# Nanobody variants against a Klebsiella phosphopantetheine-binding protein

The target was the phosphopantetheine-binding protein of Klebsiella pneumoniae, possibly a single domain of it.

Target sequence: RALPQPDPEANRQQYVAPRNELEQTLAAIWAAVLNVQQVGLDDNFFELGGDSILSIQVVSRARQVGLHFSPRDLFQHQTVQTLAAVAT

Starting nanobody, numbered sequentially along the chain: EVQLVESGGGLVQPGGSLRLSCAASGRFTSSYIMGWFRQAPGQEREFVALIGPSGRRTDYSDSAKGRFTISRDNAKNTVYLQMNSLKPEDTGVYFCAAIDRRDMEELYWGQGTQVTVSS

In silico complex, binder last:
């Protein structure tokens, strides 16, 4: 039997709030694209249900607010904190 | 080295339909995610529709849902966007996009095709 993704409180990292405007913006974009209420700095995009299609949407929405990174950047930097460090 | 060539744009009245095509060539394979973006004057490119390599997974922007349909023909390396019930706010340059799902390195872009919806 497959184990479904348990509720976030059962086995996920504790929430770490965004520390600055860039991280807040990325977290909000991720939450909207992933259709989740809240994204913390250490949450993993793919563990929250992200995939290659959704990563392209993140890149597109980020560009609309002046943030530039590639889908590859998201695959290499899978948390808001690490992605924010390479975004331009 | 992926080349994408769009076609099918034009001038259409509100409520009309257009079908866009994008032929891929060069170092293109069926492993690519493909899609359509659009850019209105003075705005950044925005997502319209994406389609996975097999064609089974599709995703649409809120503005496209229910009116636009993305499809692909892997035998022809071509992706399509059927646009129905067109509105003036759909006006813009429509760009084909492709990225290799295996590495997700960079999006390749076509030259764009103009879609103008006006009475």
């Amino acid at each position: 039997r497959a184990l479904p993704q348990p509720d976030p409180e059962a086995n996920r990292q504790q929430y770490v709030a965004p520390r600055n405007e860039l991280e807040q913006t990325l977290a909000a974009i991720w939450a909207a694209v992933l259709n989740v209420q809240q994204v913390g700095l250490d949450d993993n995009f793919f563990e929250l249900g992200g995939d290659s299609i959704l990563s392209i949407q993140v890149v597109s929405r980020a560009r609309q607010v002046g943030l530039h990174f590639s889908p590859r950047d998201l695959f290499q930097h899978q948390t808001v904190q690490t992605l924010a460090a390479v975004a331009t | 080295e992926v080349q994408l060539v769009e076609s099918g744009g034009g001038l259409v009245q509100p409520g009309g339909s257009l079908r866009l095509s994008c032929a891929a060539s060069g170092r293109f394979t069926s492993s690519y995610i493909m899609g359509w973006f659009r850019q209105a004057p003075g705005q950044e490119r925005e997502f319209v529709a994406l389609i996975g390599p097999s064609g089974r997974r599709t995703d649409y922007s809120d503005s496209a849902k229910g009116r636009f349909t993305i499809s692909r023909d892997n035998a022809k390396n071509t992706v399509y966007l059927q646009m129905n019930s067109l509105k003036p706010e759909d006006t813009g340059v429509y760009f084909c996009a492709a990225i290799d799902r295996r590495d997700m390195e960079e999006l390749y872009w076509g030259q764009g095709t103009q879609v103008t919806v006006s009475s």

All structures and binding outcomes described here were predicted by computation, and none was measured.

## I to V at position 99 and M to I at position 104

Predicted affinity for the V99/I104 variant fell far below that of the starting design, and both swaps were dropped. In the nanobody's CDR3, I99 had rested on target I56 and P71. M104 had touched target S52, I56, P71 and F75, with a backbone hydrogen bond to R72. The variant had no reliable pose. Both new side chains had less reach and may have left this largely hydrophobic patch underfilled.

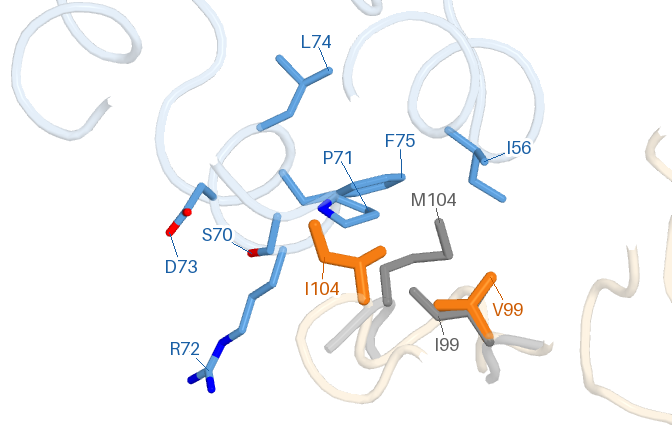
I to V at position 99 and M to I at position 104, overlaid on the earlier pose near target I56, P71, R72 and F75, with old side chains gray, new ones orange and target residues blue. These views use one predicted model apiece and draw its polar contacts as dashes; the text goes by what most predictions agree on, which may be fewer bonds.

## R to H at position 57 and E to D at position 105

In silico, the H57/D105 variant's affinity declined steeply, so the starting design stayed. Binder R57, in CDR2, had formed a salt bridge with target D51 and leaned on I53, while binder E105, in CDR3, had paired with target R72. No convincing pose remained. Histidine is shorter than arginine and mostly uncharged, and aspartate is shorter than glutamate, so either salt bridge could have suffered.

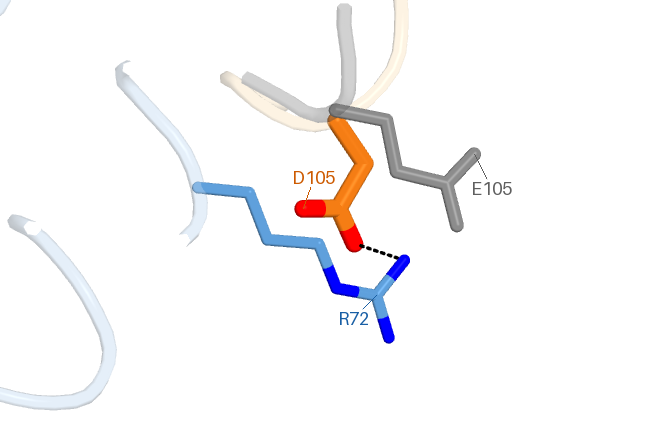
E to D at position 105, beside target R72.

## D to R at position 59 and E to K at position 105

The modelled affinity of the R59/K105 variant came out ahead of the starting design, and both swaps were kept. In CDR2, D59 had only hydrogen-bonded to target Q57. The longer R59 kept that bond, added one to the backbone of target V33, and lay against target I53 and L54. Binder K105 still touched target R72 but could not form the salt bridge. Arginine's wider reach was the likelier benefit, although the swaps were not tested separately.

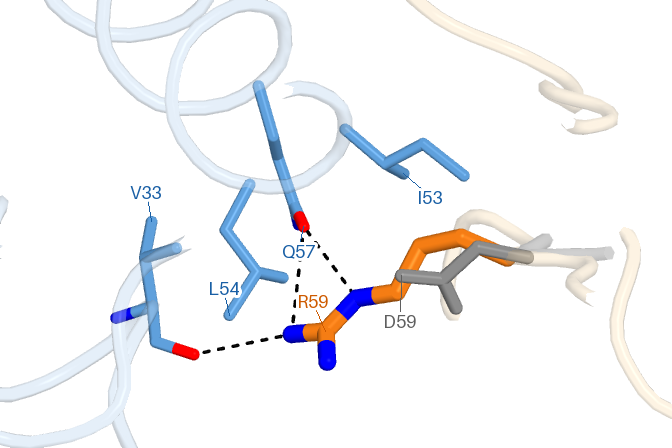
D to R at position 59, with target V33, I53, L54 and Q57.

## R to E at position 101

Predicted affinity for the E101 variant went up, making it the best design so far. This CDR3 residue hydrogen-bonded to target S52 both before and after the swap, and glutamate also packed against that serine. A closer fit may have helped, but so small a change in contacts explained the gain only in part.

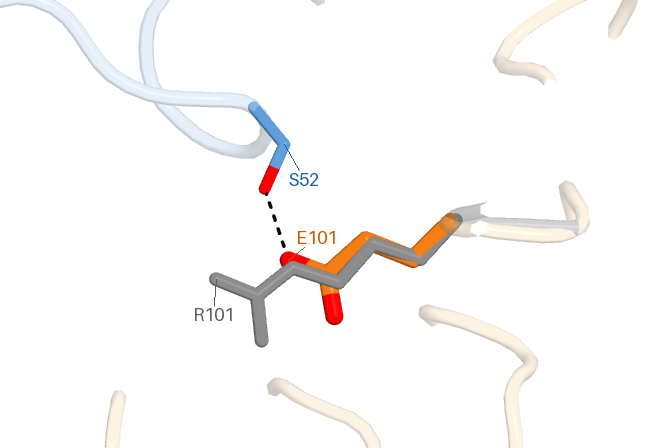
R to E at position 101, next to target S52.

## R to D at position 59 and I to L at position 99

The D59/L99 variant's computed affinity dropped far below the best design so far, and it was discarded. Aspartate kept the hydrogen bond to target Q57 but gave up arginine's contacts with target V33, I53 and L54. Binder L99 touched target I56 and P71 as isoleucine had, though binder M104 lost contact with I56. The shorter reach at position 59 probably mattered, and a shift in CDR3 may have added to the cost.

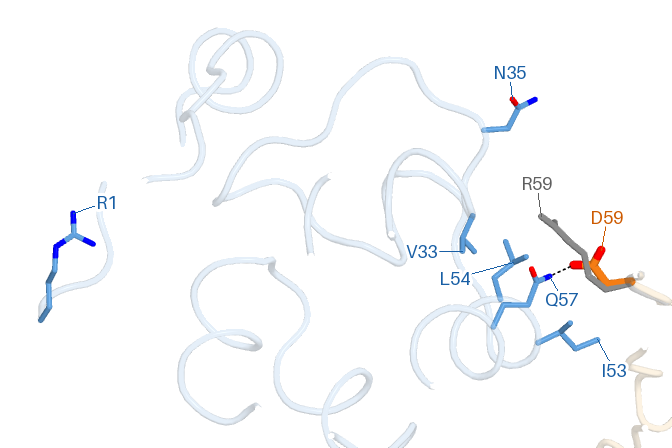
R to D at position 59, with target V33, I53, L54 and Q57.

## M to W at position 104

Set against the best design so far, the W104 variant came out far behind in predicted affinity, so methionine stayed. Flexible M104 had fitted among target S52, I56, P71 and F75 while its backbone bonded to R72. With tryptophan, the complex could not be placed with confidence. The large, rigid ring may have been hard to accommodate with the rest of the binder as it then stood.

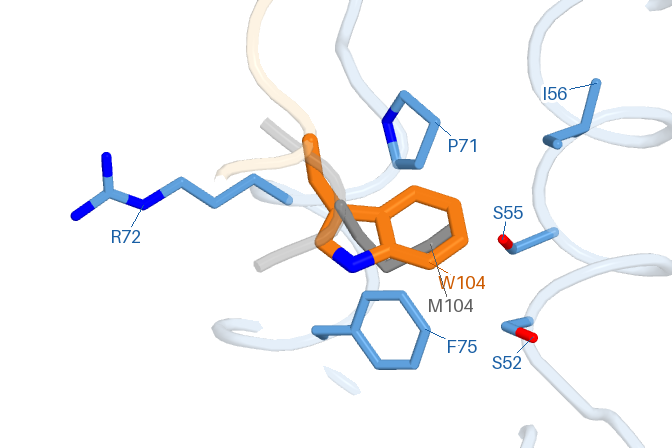
M to W at position 104, among target S52, I56, P71, R72 and F75.

## L to I at position 50 and D to I at position 103

Predicted affinity for the I50/I103 variant went down sharply, and neither swap was retained. In CDR2, I50 touched target I53 and I56 just as leucine had. In CDR3, D103 had only grazed target R72, and I103 found no stable partner. Binder M104 also lost contact with target P71. The swaps may have nudged CDR3 out of place, but these modest changes did not clearly account for so large a drop.

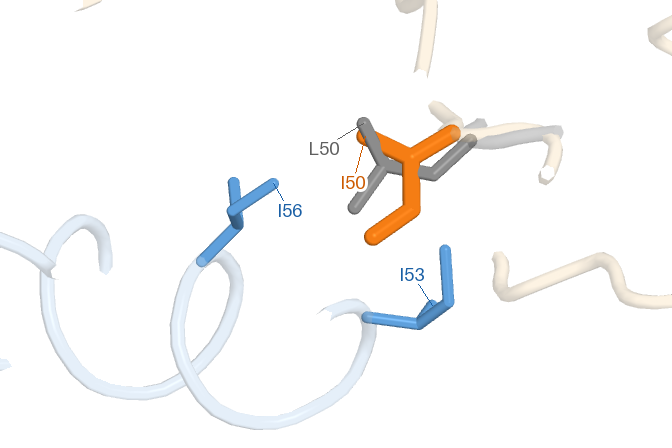
L to I at position 50, facing target I53 and I56.

## L to F at position 50

In silico, the F50 variant's affinity improved, and it became the best design so far. Leucine had touched target I53 and I56, whereas phenylalanine in this model touched only I56. The gains appeared in the binder's framework, where F37 met target I56 and S60, and F47 met target I53. Binder R59 lost its hydrogen bond to target Q57. The larger ring seemed to help a cluster of aromatic side chains settle on the target's helix.

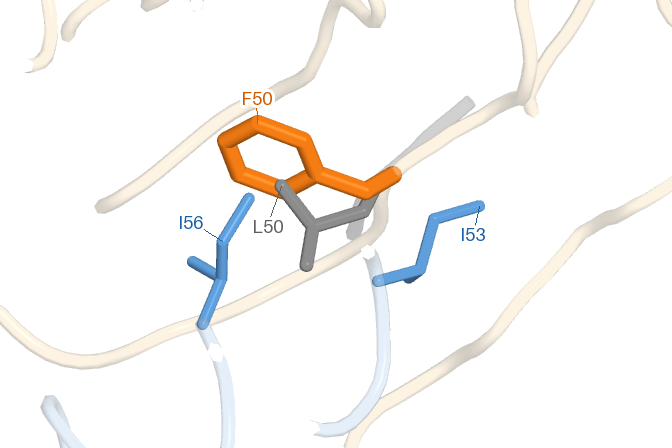
L to F at position 50, facing target I53 and I56.

## R to Q at position 57 and M to Q at position 104

The expected affinity of the Q57/Q104 variant came out far behind the best design so far, and it was set aside. No dependable pose emerged. Neutral glutamine could not replace binder R57's salt bridge to target D51. At position 104, it put a polar amide where methionine had met hydrophobic target I56, P71 and F75. Either change could have caused the loss.

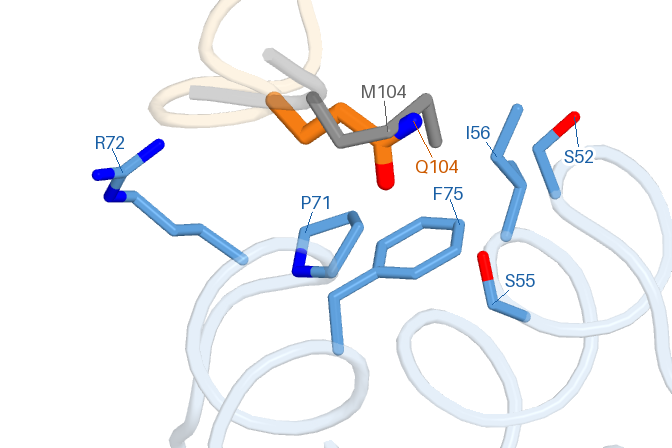
M to Q at position 104, among target S52, I56, P71, R72 and F75.

## M to W at position 104, alongside F50

Predicted affinity for the W104 variant went down steeply on this background, and methionine was retained. This time there was a pose, with tryptophan touching target S52, I56, P71 and F75 as methionine had. However, the backbone hydrogen bond to target R72 was gone, suggesting that the ring fitted only by displacing the loop. Binder K105 no longer sat near the like charge of target R72, but any relief was evidently too small.

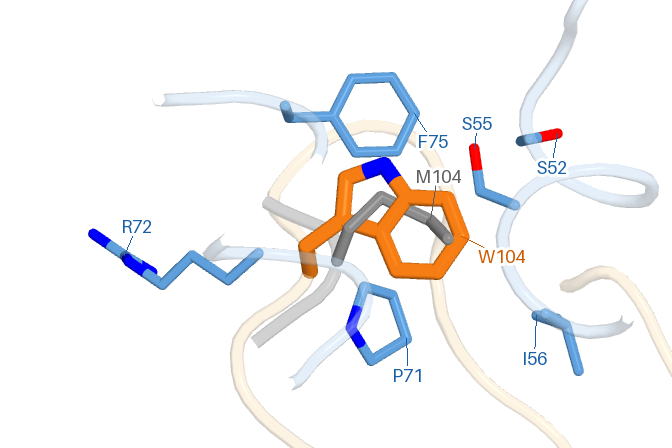
M to W at position 104, with target S52, I56, P71, R72 and F75.

## I to F at position 99 and M to W at position 104

The F99/W104 variant's computed affinity improved over the best design so far, and both swaps were carried forward. Binder I99 had by then only brushed target I56 and P71, whereas F99 packed against both and against S52. Binder W104 left target I56, kept S52, P71 and F75, reached F46 and S55, and held a backbone hydrogen bond to R72.

Elsewhere, binder R45 gained a backbone hydrogen bond with target Q64, and binder R59 regained its bonds to target V33 and Q57. Binder E101 stopped packing on target S52, and binder K105 moved away from target R72. Since tryptophan alone had fared badly, F99 apparently let it sit differently, perhaps by taking over the contact with I56. Phenylalanine was never tried alone.

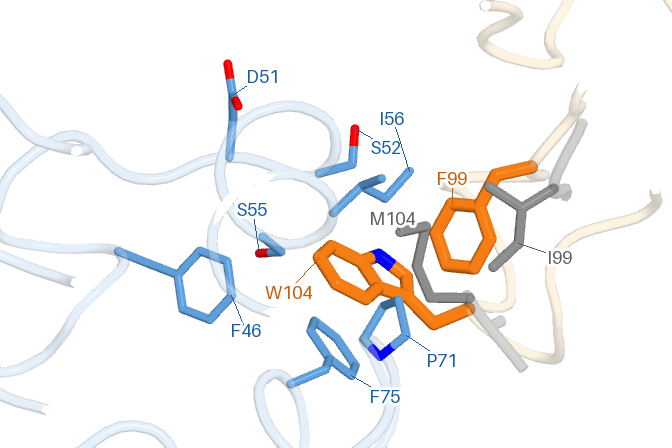
I to F at position 99 and M to W at position 104, with target F46, S52, S55, I56, P71 and F75.

## I to N at position 33 and F to V at position 99

The N33/V99 variant came out far behind the best design so far in modelled affinity and was not kept. In CDR1, I33 had covered target S52, I53 and I56, adjoining binder F99's patch on S52, I56 and P71. The variant lacked a credible pose. Polar asparagine and small valine together probably stripped too much hydrophobic cover from target I56.

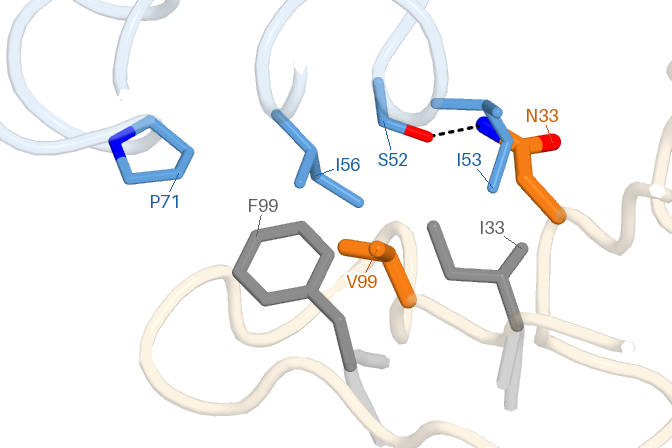
I to N at position 33 and F to V at position 99, near target S52, I53, I56 and P71.

## R to G at position 59

Predicted affinity for the G59 variant went down by a wide margin, so arginine stayed. Without a side chain, this position lost its hydrogen bonds to target V33 and Q57 and its contact with L54, and only skimmed I53 and Q57. Binder F47 and F50 lost contact with target I53, and binder F37 with target S60. This single swap suggested that R59 both gripped the target and steadied the neighbouring aromatic cluster.

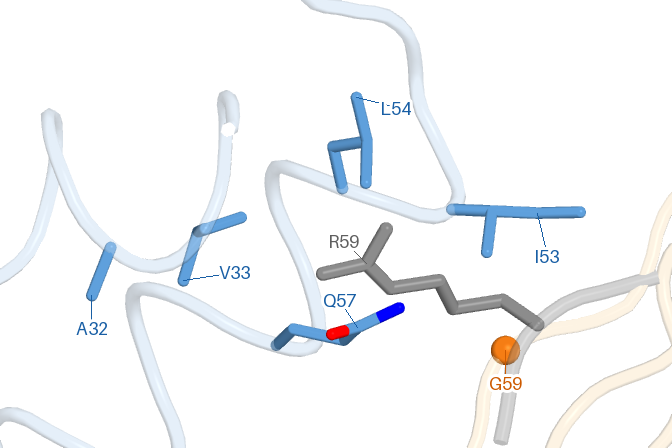
R to G at position 59, with target V33, I53, L54 and Q57.

## I to H at position 33 and F to V at position 99

In silico, the H33/V99 variant's affinity declined greatly, leaving the best design so far unchanged. No trustworthy pose was found. Histidine brought a polar ring to where isoleucine had met target S52, I53 and I56, and valine removed the aromatic ring lying on target I56 and P71. Because V99 was again present, the effect of position 33 could not be separated out.

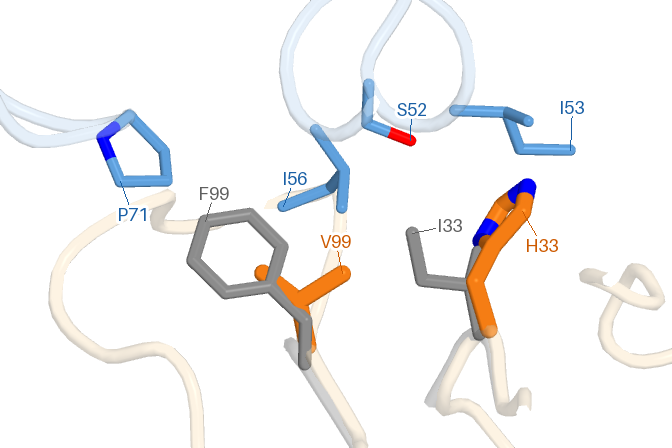
I to H at position 33 and F to V at position 99, near target S52, I53, I56 and P71.

## K to N at position 105

The predicted affinity of the N105 variant came out about even with the best design so far, and lysine was left in place. Binder K105 had scarcely touched target R72, while asparagine formed a hydrogen bond with it. The new bond brought no clear benefit, perhaps because it merely replaced bonds to water.

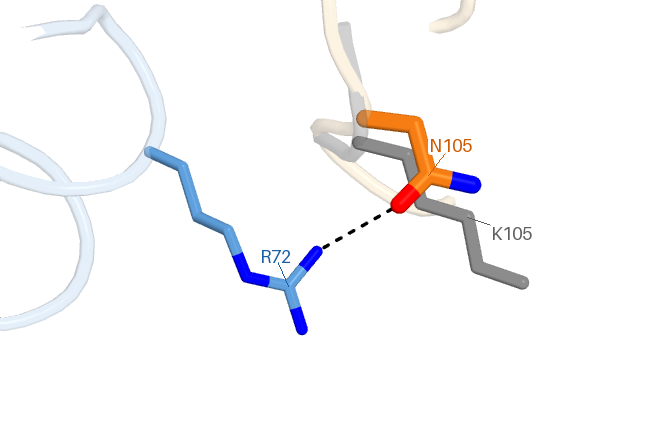
K to N at position 105, beside target R72.

## W to L at position 104

Predicted affinity for the L104 variant fell a long way, and tryptophan stayed. Binder W104 had spanned target F46, S52, S55, P71 and F75, with a backbone bond to R72. Leucine kept only the contact with F75, and binder F99 lost its contact with target S52. Hydrophobic character alone was apparently insufficient without the reach to span this site.

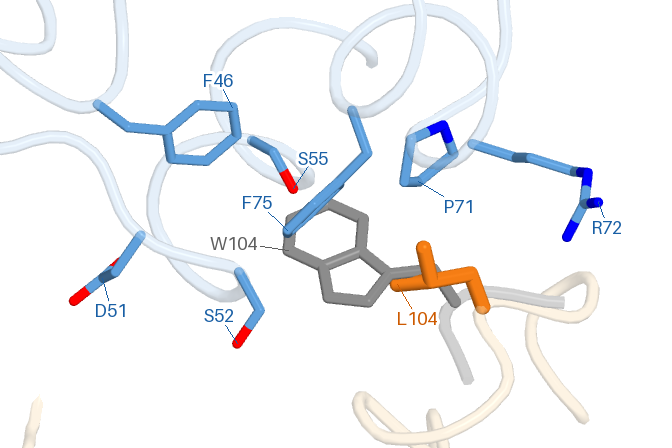
W to L at position 104, among target F46, S52, S55, P71, R72 and F75.

## I to R at position 33

The R33 variant's computed affinity sank far below the best design so far, and the swap was rejected. Isoleucine had sat against target S52, I53 and I56, and with arginine no confident binding arrangement appeared. A long, charged side chain probably suited this hydrophobic spot poorly, in keeping with the two earlier variants that had polar residues here.

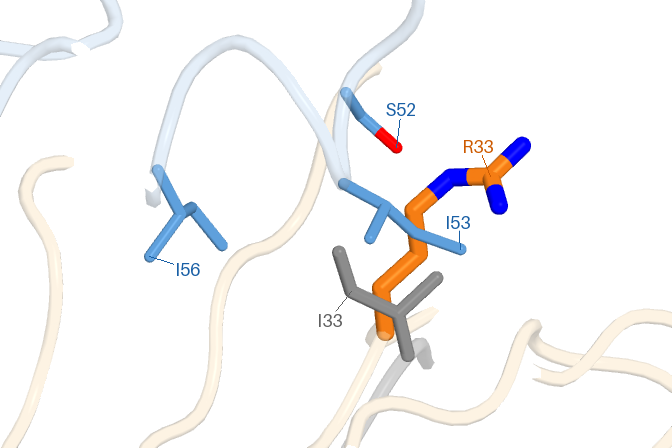
I to R at position 33, near target S52, I53 and I56.

## The final design and what the target wants

The best design overall was the F99/W104 variant, which also carried F50, R59, E101 and K105. Its predicted affinity was far better than the starting design's, and its interface was modelled with confidence.

Final sequence: EVQLVESGGGLVQPGGSLRLSCAASGRFTSSYIMGWFRQAPGQEREFVAFIGPSGRRTRYSDSAKGRFTISRDNAKNTVYLQMNSLKPEDTGVYFCAAFDERDWKELYWGQGTQVTVSS

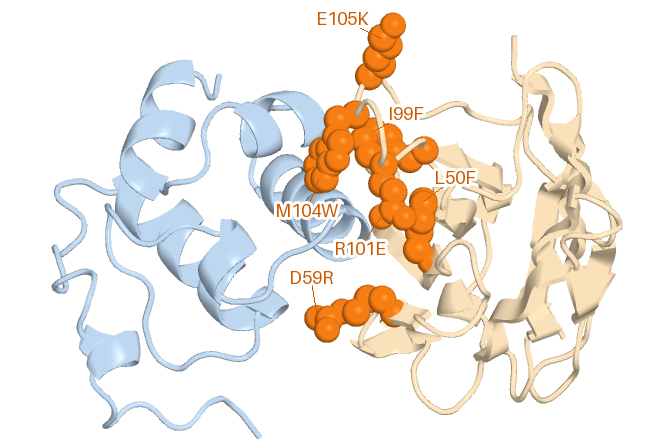
The whole final complex, with the target pale blue, the binder pale orange and the side chains that differ from the start as orange spheres.

The predictions favored hydrophobic cover over target I53 and I56, supplied by binder I33, F37, F47, F50 and F99. They also favored a long hydrophobic side chain at binder position 104, against target P71 and F75, with its backbone bonded to R72. Methionine served there, and tryptophan came out ahead only when paired with F99.

Around that core, the predictions favored arginine at binder position 59, reaching target V33, I53, L54 and Q57, and glutamate at position 101, beside target S52. Binder R57 kept its salt bridge to target D51, though it was never swapped alone. Position 105 accepted lysine or asparagine and did not appear to need a salt bridge.

The predictions argued against polar or charged residues at binder position 33, short side chains at position 59, shrinking the aromatic pair at positions 99 and 104, and adding tryptophan at position 104 without its partner.